Scientist: Oily side chains and exposed backbone share this site on ribonucleoside-diphosphate reductase from the Patescibacteria group. How can a nanobody cover the former while satisfying the latter's hydrogen bonds?

The target sequence is MQNPIELTRRRLPDERKGFIHRFQIEGGHKGYITVGIYEDGTPGELFIVMSKGGSTLSGLMDTIAVSVSMLLQHGVPLKLLVKKFANTRFEPFGQTSNLCIPEATSISDYIFRWLGMKFLSLEELTEIGVLTKCHQCEKVIVGENTSYTCIACLSH

The starting nanobody is EVQLQASGGGFVQPGGSLRLSCAASGYLSDLFAVGWFRQAPGKEREFVSAIRIGINGDTYYADSVKGRFTISRDNSKNTVYLQMNSLRAEDTATYYCAPAVPLSARSLREYYDYWGQGTQVTVSS

The predicted pose of the binder on its target:
Amino acid sequence: MQNPIELTRRRLPDERKGFIHRFQIEGGHKGYITVGIYEDGTPGELFIVMSKGGSTLSGLMDTIAVSVSMLLQHGVPLKLLVKKFANTRFEPFGQTSNLCIPEATSISDYIFRWLGMKFLSLEELTEIGVLTKCHQCEKVIVGENTSYTCIACLSH
Amino acid sequence: EVQLQASGGGFVQPGGSLRLSCAASGYLSDLFAVGWFRQAPGKEREFVSAIRIGINGDTYYADSVKGRFTISRDNSKNTVYLQMNSLRAEDTATYYCAPAVPLSARSLREYYDYWGQGTQVTVSS
């Protein structure tokens, strides 16, 4: 009797829909995220292309993208990946061109926050700690360590 | 950068309905959420409703408008709508739409820079 269960890879069709997202992080670090989606709207592949930078950074981003694509195609929920990789800290980091993600602690932090905000519900984002609740109205606000004003009650 | 413009206000009797529109000049898909806010004379601006942009279209409502107002979006027209039913005198205000990032902003000053002209809603008999 074989003990291991062989996981089935859910490939995307040859023709697929997706999102291409351009981003910029402080220090001139520009790139693109390409996400292929299944017909049910869930993500199944990821590409990360840096516009400029050293071969090490580009190679690591390619490795992350392939690894995430394989995990998604083997049924790993996106929320687990976002929980694991958001808030990672390494260079380059800093202010971003995205109003929804004004600062990122690394390119990985940016990418997984963007994926979460694109595909996860507010409940899921709160559950995994990407967003948190306002102290006064308990509505969802930007994550911890922010001095943002809660839009729901216009208080801070 | 996305700019938002509110329209569709007017005069209506109590119990009546209006539909407000929030048209984006850039890509609506570049926003996390769009919110409706209102301000009556002599009062602070207050939250009315918000909708997530993207795959998840979750909606949020202030308690005072739940069951009467419905927020929706039409990506093909790059517009967010606020359907206001069963209107009451206390709904009289100038209504604004703005990015709701993720229901908070880095500062009130930065956030208010996104608010454009409002649209007046007047509910009177």

Colleague: All structures and changes in binding here are computed, not measured. Numbering is sequential along each chain, not an antibody scheme. Each round is compared with the reference, the best design so far, initially this nanobody.

Scientist: F32S+I55L would impair target recognition. True?

Colleague: True, recognition is predicted to suffer greatly. The binder's Phe32, in CDR1, lies against target Cys100, Met117, Leu122 and Leu125, while Ile55, in CDR2, meets target Phe19 and Phe119. The variant has no reliable placement. Serine probably leaves an oily patch uncovered, though Leu55 may contribute.

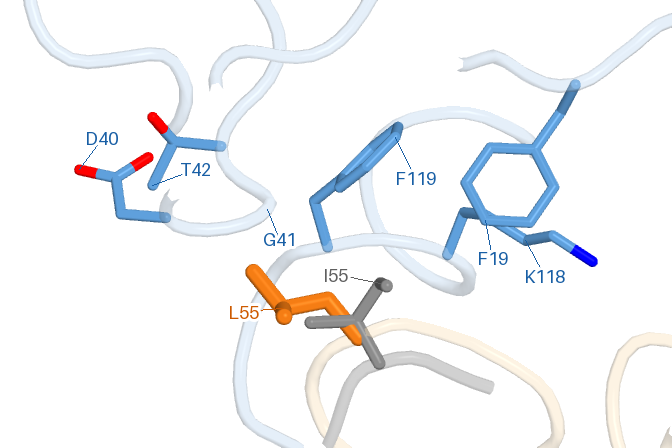
I55L near target Phe19 and Phe119, with the old side chain gray, the new orange and target residues blue. The close-ups each come from a single predicted structure, whose polar contacts are dashed; the text counts only contacts that most of the models share.

Scientist: Your verdict on S29T+P99Q: tighter, looser or the same?

Colleague: Much looser, by prediction. Ser29 in CDR1 only grazes target Lys118, and Pro99 in CDR3 grazes target Leu99 and Ile151. Such faint contacts hardly explain why no dependable complex emerges; perhaps proline's rigidity shapes the loop.

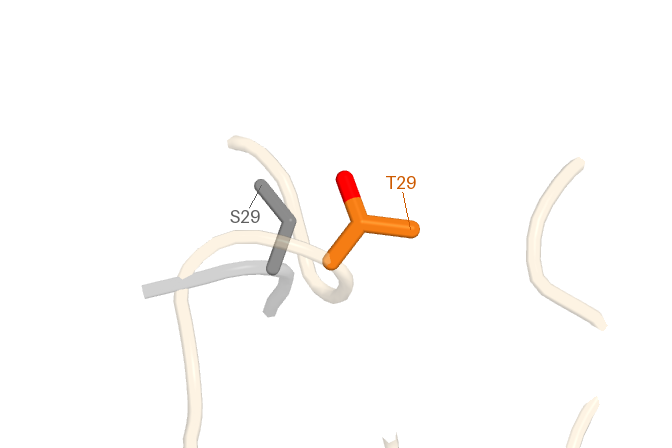
S29T, with no target residue close enough to draw.

Scientist: What does R52L+P99D do to complex formation?

Colleague: It is predicted to be strongly disfavoured, with no trustworthy arrangement. Arg52 in CDR2 hydrogen-bonds to the backbone of target Met117 and Leu120, which leucine's side chain cannot do. Pro99 also goes, so either replacement could be responsible.

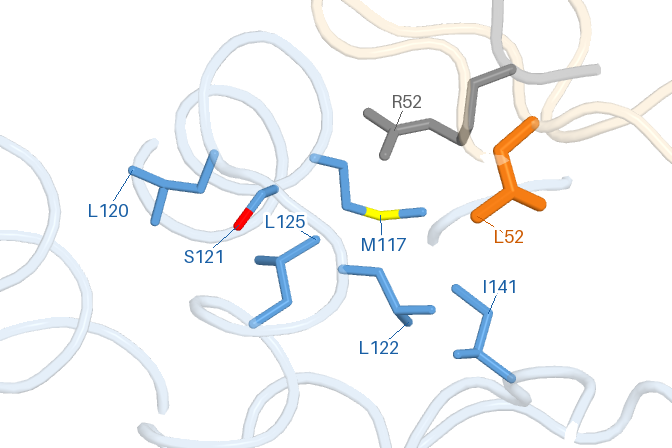
R52L near target Met117, Leu120 and Leu122.

Scientist: Evaluate L31F+L103N: better, worse or equivalent?

Colleague: Equivalent, as modelled. CDR1 position 31 makes no lasting contact either way. In CDR3, Leu103's backbone bond to target Ile151 gives way to Asn103 brushing target Pro102, Gly143 and Asn145. The binder resettles, and a new backbone bond from Ile55 to target Lys118 may compensate.

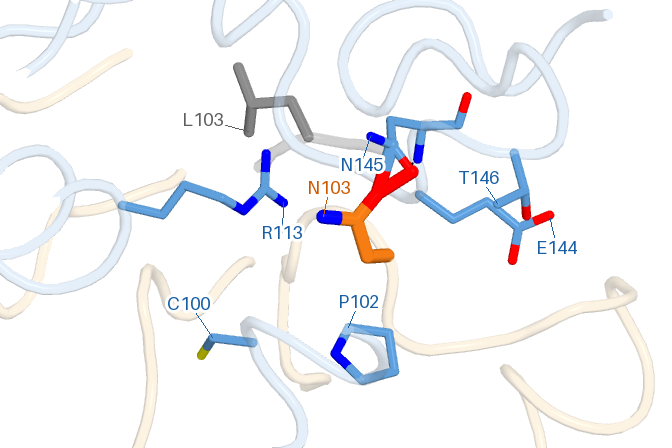
L103N near target Pro102 and Asn145, with the old binder overlaid on the new pose.

Scientist: True or false: S29I+F32Q binds less tightly than the reference.

Colleague: True, far less tightly in the prediction, and its position is uncertain. Ser29 contributes little contact, so I suspect polar glutamine is a poor substitute for Phe32 against target Met117 and Leu125. Neither replacement appears alone, however.

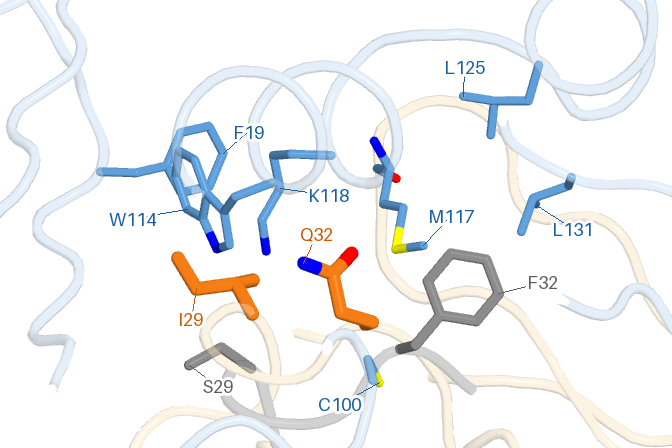
F32Q and S29I near target Trp114, Met117 and Lys118.

Scientist: L31F+N56V would weaken recognition. Is that so?

Colleague: No, predicted recognition stays about steady. Phe31 again stays clear of the target. In CDR2, Asn56 bonds to the backbone of target Phe119 and touches Ser121; valine instead rests against Phe119, plausibly trading a hydrogen bond for nonpolar contact.

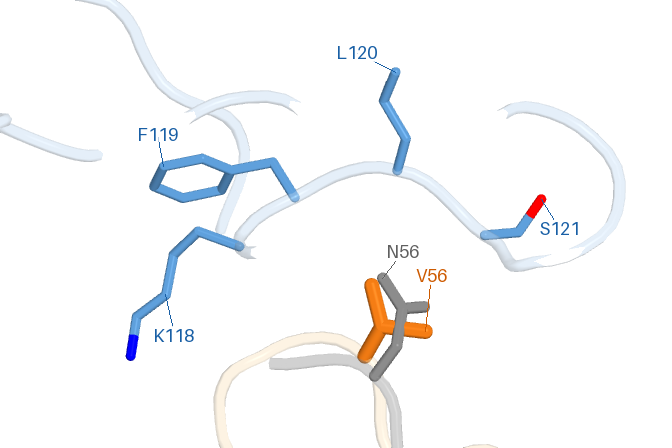
N56V near target Phe119 and Ser121.

Scientist: Is S29R+L108H tighter, looser or unchanged?

Colleague: Looser, the prediction says, without a convincing placement. Ser29 and CDR3's Leu108 merely skim target Lys118 and Thr149, respectively. Arginine near lysine could be repulsive, but these contacts settle little.

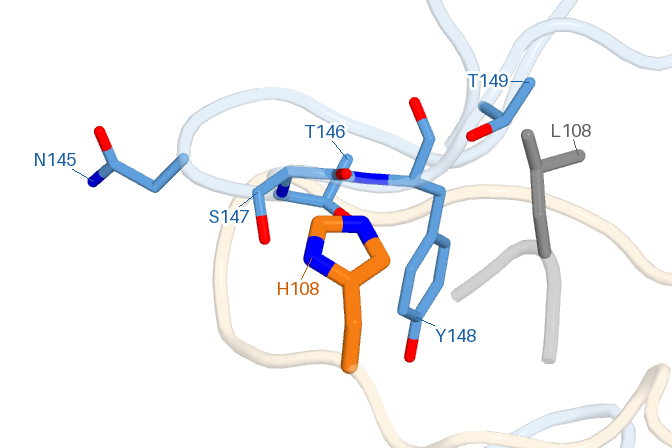
L108H near target Tyr148 and Thr149, with the variant overlaid on the earlier pose.

Scientist: Predict how P99D+Y111L affects complex formation.

Colleague: It is expected to be heavily disfavoured, with no clear binding geometry. Tyr111 in CDR3 covers target Ile151, and leucine offers less surface. Yet every variant replacing the binder's Pro99 fares badly, which suggests loop shape matters.

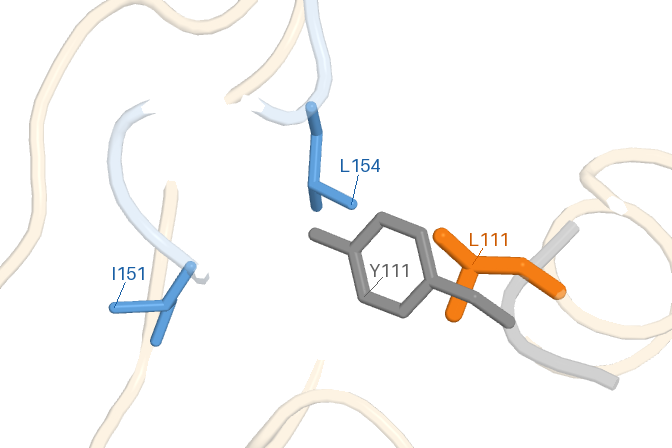
Y111L near target Ile151 and Leu154.

Scientist: Does A100I+V101Y make a better, worse or equivalent binder?

Colleague: A better one, by prediction, and it becomes the reference. In CDR3, Ala100 only skims target Ile151, whereas Ile100 nestles against Val142. Tyr101 keeps valine's contact with target Leu99, drops Cys100 and forms a backbone bond with Gly143.

The binder repositions: framework Phe47 and Tyr60 reach target Leu154 and Ile151, and Ile55 bonds to the backbone of target Lys118. Tyr111 and Tyr114 lose their target contacts. The larger pair probably fills this hydrophobic surface better.

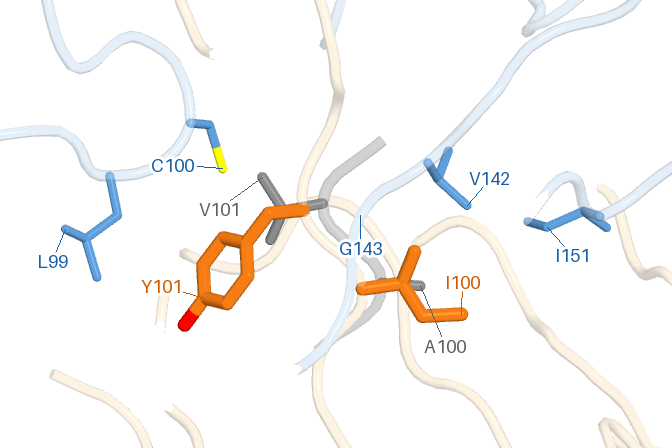
V101Y and A100I near target Leu99, Val142 and Gly143.

Scientist: True or false: A105S+L108V loosens binding.

Colleague: False; computed binding is roughly equal. In CDR3, Ala105's backbone bond to target Thr132 fades to a light touch with serine, and neither residue at 108 engages. Phe32 gains contact with target Leu125, perhaps balancing the loss.

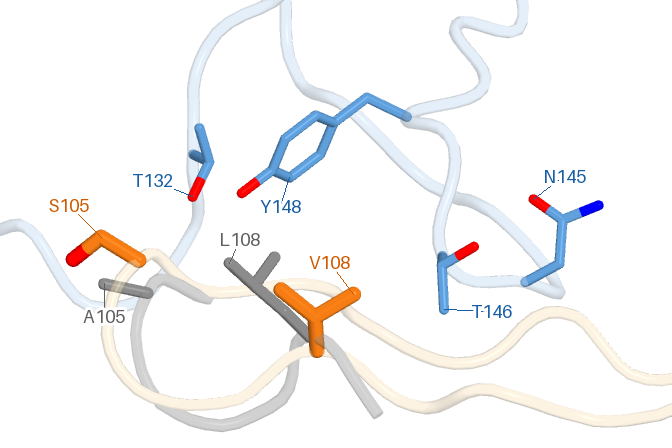
A105S and L108V near target Thr132 and Tyr148.

Scientist: P102L+D113A would impair recognition. True?

Colleague: True, severely in the prediction, leaving no credible complex. Both sit in CDR3, where Pro102 presses against target Cys100 and Met117 and Asp113 just brushes target Asn145. Leucine is also oily, so proline's shape may be what counts, though Ala113 could share the blame.

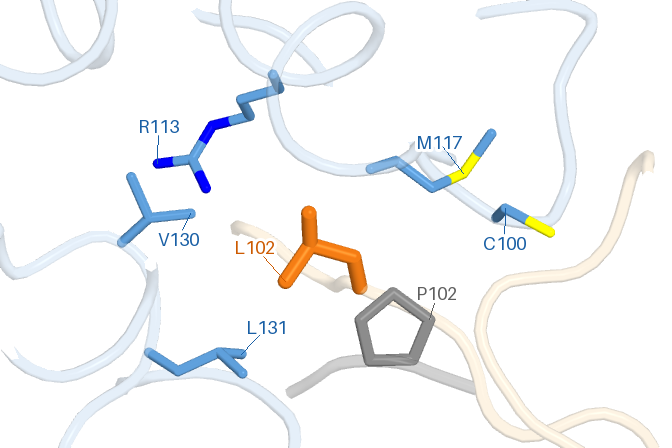
P102L near target Cys100, Met117 and Leu131.

Scientist: Your verdict on R106G+L108R?

Colleague: About the same predicted binding. Arg106 in CDR3 forms a salt bridge with target Asp109, bonds to Glu103's backbone and touches Thr105 and Arg113. Glycine gives all that up, position 108 stays unengaged, and Asn56 gains target Ser121. Relief from repulsion by target Arg113 might offset the losses.

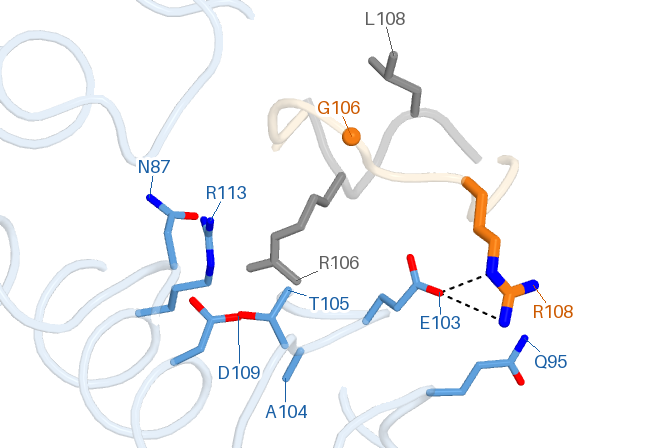
R106G and L108R near target Glu103, Asp109 and Arg113.

Scientist: How does A33I+N56R affect complex formation?

Colleague: It is predicted to be favoured, so this pair joins the reference. In CDR1, Ile33 reaches target Leu122, which alanine does not. Arg56 keeps the bond to target Phe119's backbone and loses that to Leu120, but lies along Phe119, Leu120 and Ser121.

As the binder adjusts, Ile55 exchanges its bond to target Lys118 for contact with Gly41, while Arg52 and Tyr60 leave target Leu122 and Ile151, respectively. Added side-chain coverage may explain the pair's gain.

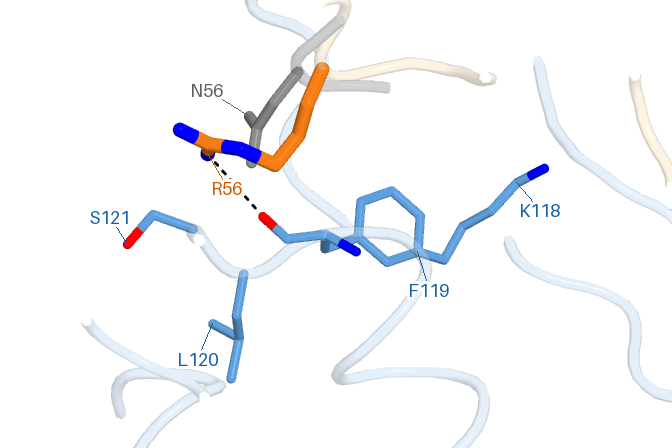
N56R near target Phe119, Leu120 and Ser121.

Scientist: Evaluate R56G+P102E.

Colleague: A far worse binder is predicted, with no settled orientation. Glycine removes the side chain lining target Phe119 through Ser121, and glutamate puts charge where proline meets target Cys100 and Met117. Either could be costly.

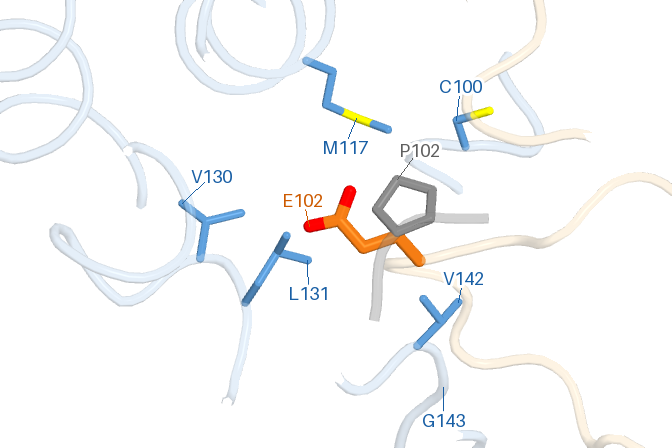
P102E near target Cys100, Met117 and Val130.

Scientist: True or false: R56F+R106L binds less tightly.

Colleague: True, much less tightly as modelled. Phe56 still covers target Phe119 through Ser121 but lacks the hydrogen bond. Leu106 abandons arginine's contacts, including target Asn87 and Asp109. The binder moves: Phe32 and Arg52 gain target Leu125 and Leu122, but Ile55 leaves Gly41 and Leu103 loses its backbone bond to target Thr132. Val56 and Gly106 are tolerated in earlier references, so lost bonds alone don't explain the drop.

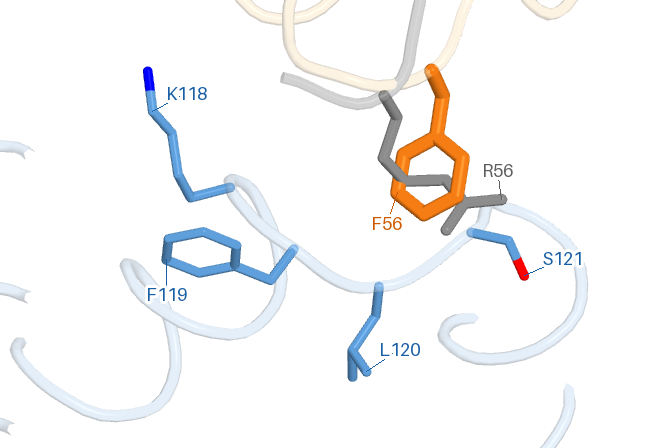
R56F near target Phe119, Leu120 and Ser121.

Scientist: L108V+D113K would harm recognition. True?

Colleague: Not true; predicted recognition improves, giving a new reference. Val108 now grazes target Tyr148, while position 113 has no lasting contact before or after. The binder reseats, with Phe32 exchanging target Leu122 for Cys100, Ile101 and Trp114; Ile55 leaves target Gly41, and Pro102 leaves Cys100. The benefit looks indirect, and since L108V also appears in a neutral pair, its share is unclear.

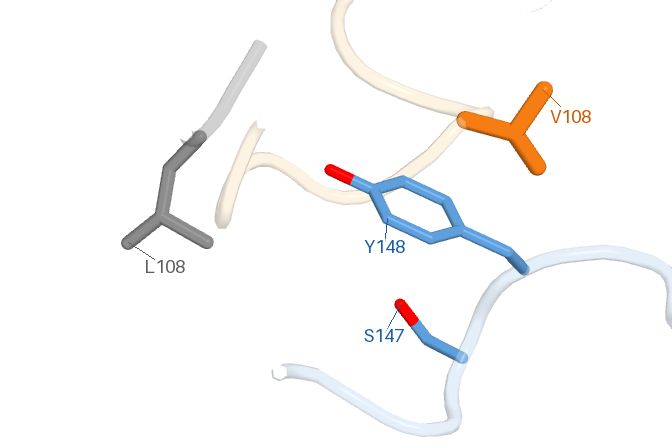
L108V near target Ser147 and Tyr148, with the old binder overlaid on the new pose.

Scientist: Which design is best overall?

Colleague: That one, carrying A33I+N56R+A100I+V101Y+L108V+D113K. Its modelled interface is confident, and it is predicted to bind far better than the starting nanobody.

Its sequence is EVQLQASGGGFVQPGGSLRLSCAASGYLSDLFIVGWFRQAPGKEREFVSAIRIGIRGDTYYADSVKGRFTISRDNSKNTVYLQMNSLRAEDTATYYCAPIYPLSARSVREYYKYWGQGTQVTVSS

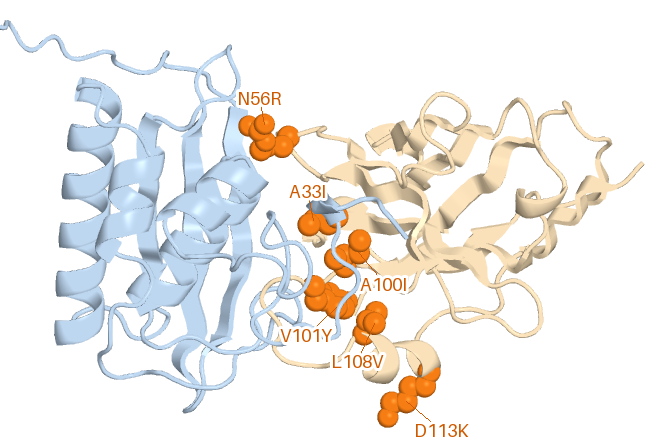
The final complex, with the target pale blue, the binder pale orange and side chains that differ from the start as orange spheres.

Scientist: So what does this target want?

Colleague: The predictions favour broad hydrophobic coverage. Aromatic Phe32 sits against target Cys100, Ile101, Trp114 and Met117; Ile33 and Tyr60 cover target Leu122; and Ile55 meets target Phe19 and Phe119. In CDR3, bulky Ile100 and Tyr101 cover target Ile151 and Leu99, while Pro102 and Leu103 meet target Leu131.

They also favour Arg52 bonding to the backbone of target Met117 and Leu120, Pro102's backbone pairing with target Gly143, and Arg56's long chain lying along target Phe119 through Ser121. Positions 31, 105 and 108 seem more forgiving.

They argue against polar residues at 32, leucine at 52, glycine or phenylalanine at 56, and replacing Ser29, Pro99 or Pro102, though each warning rests on paired replacements.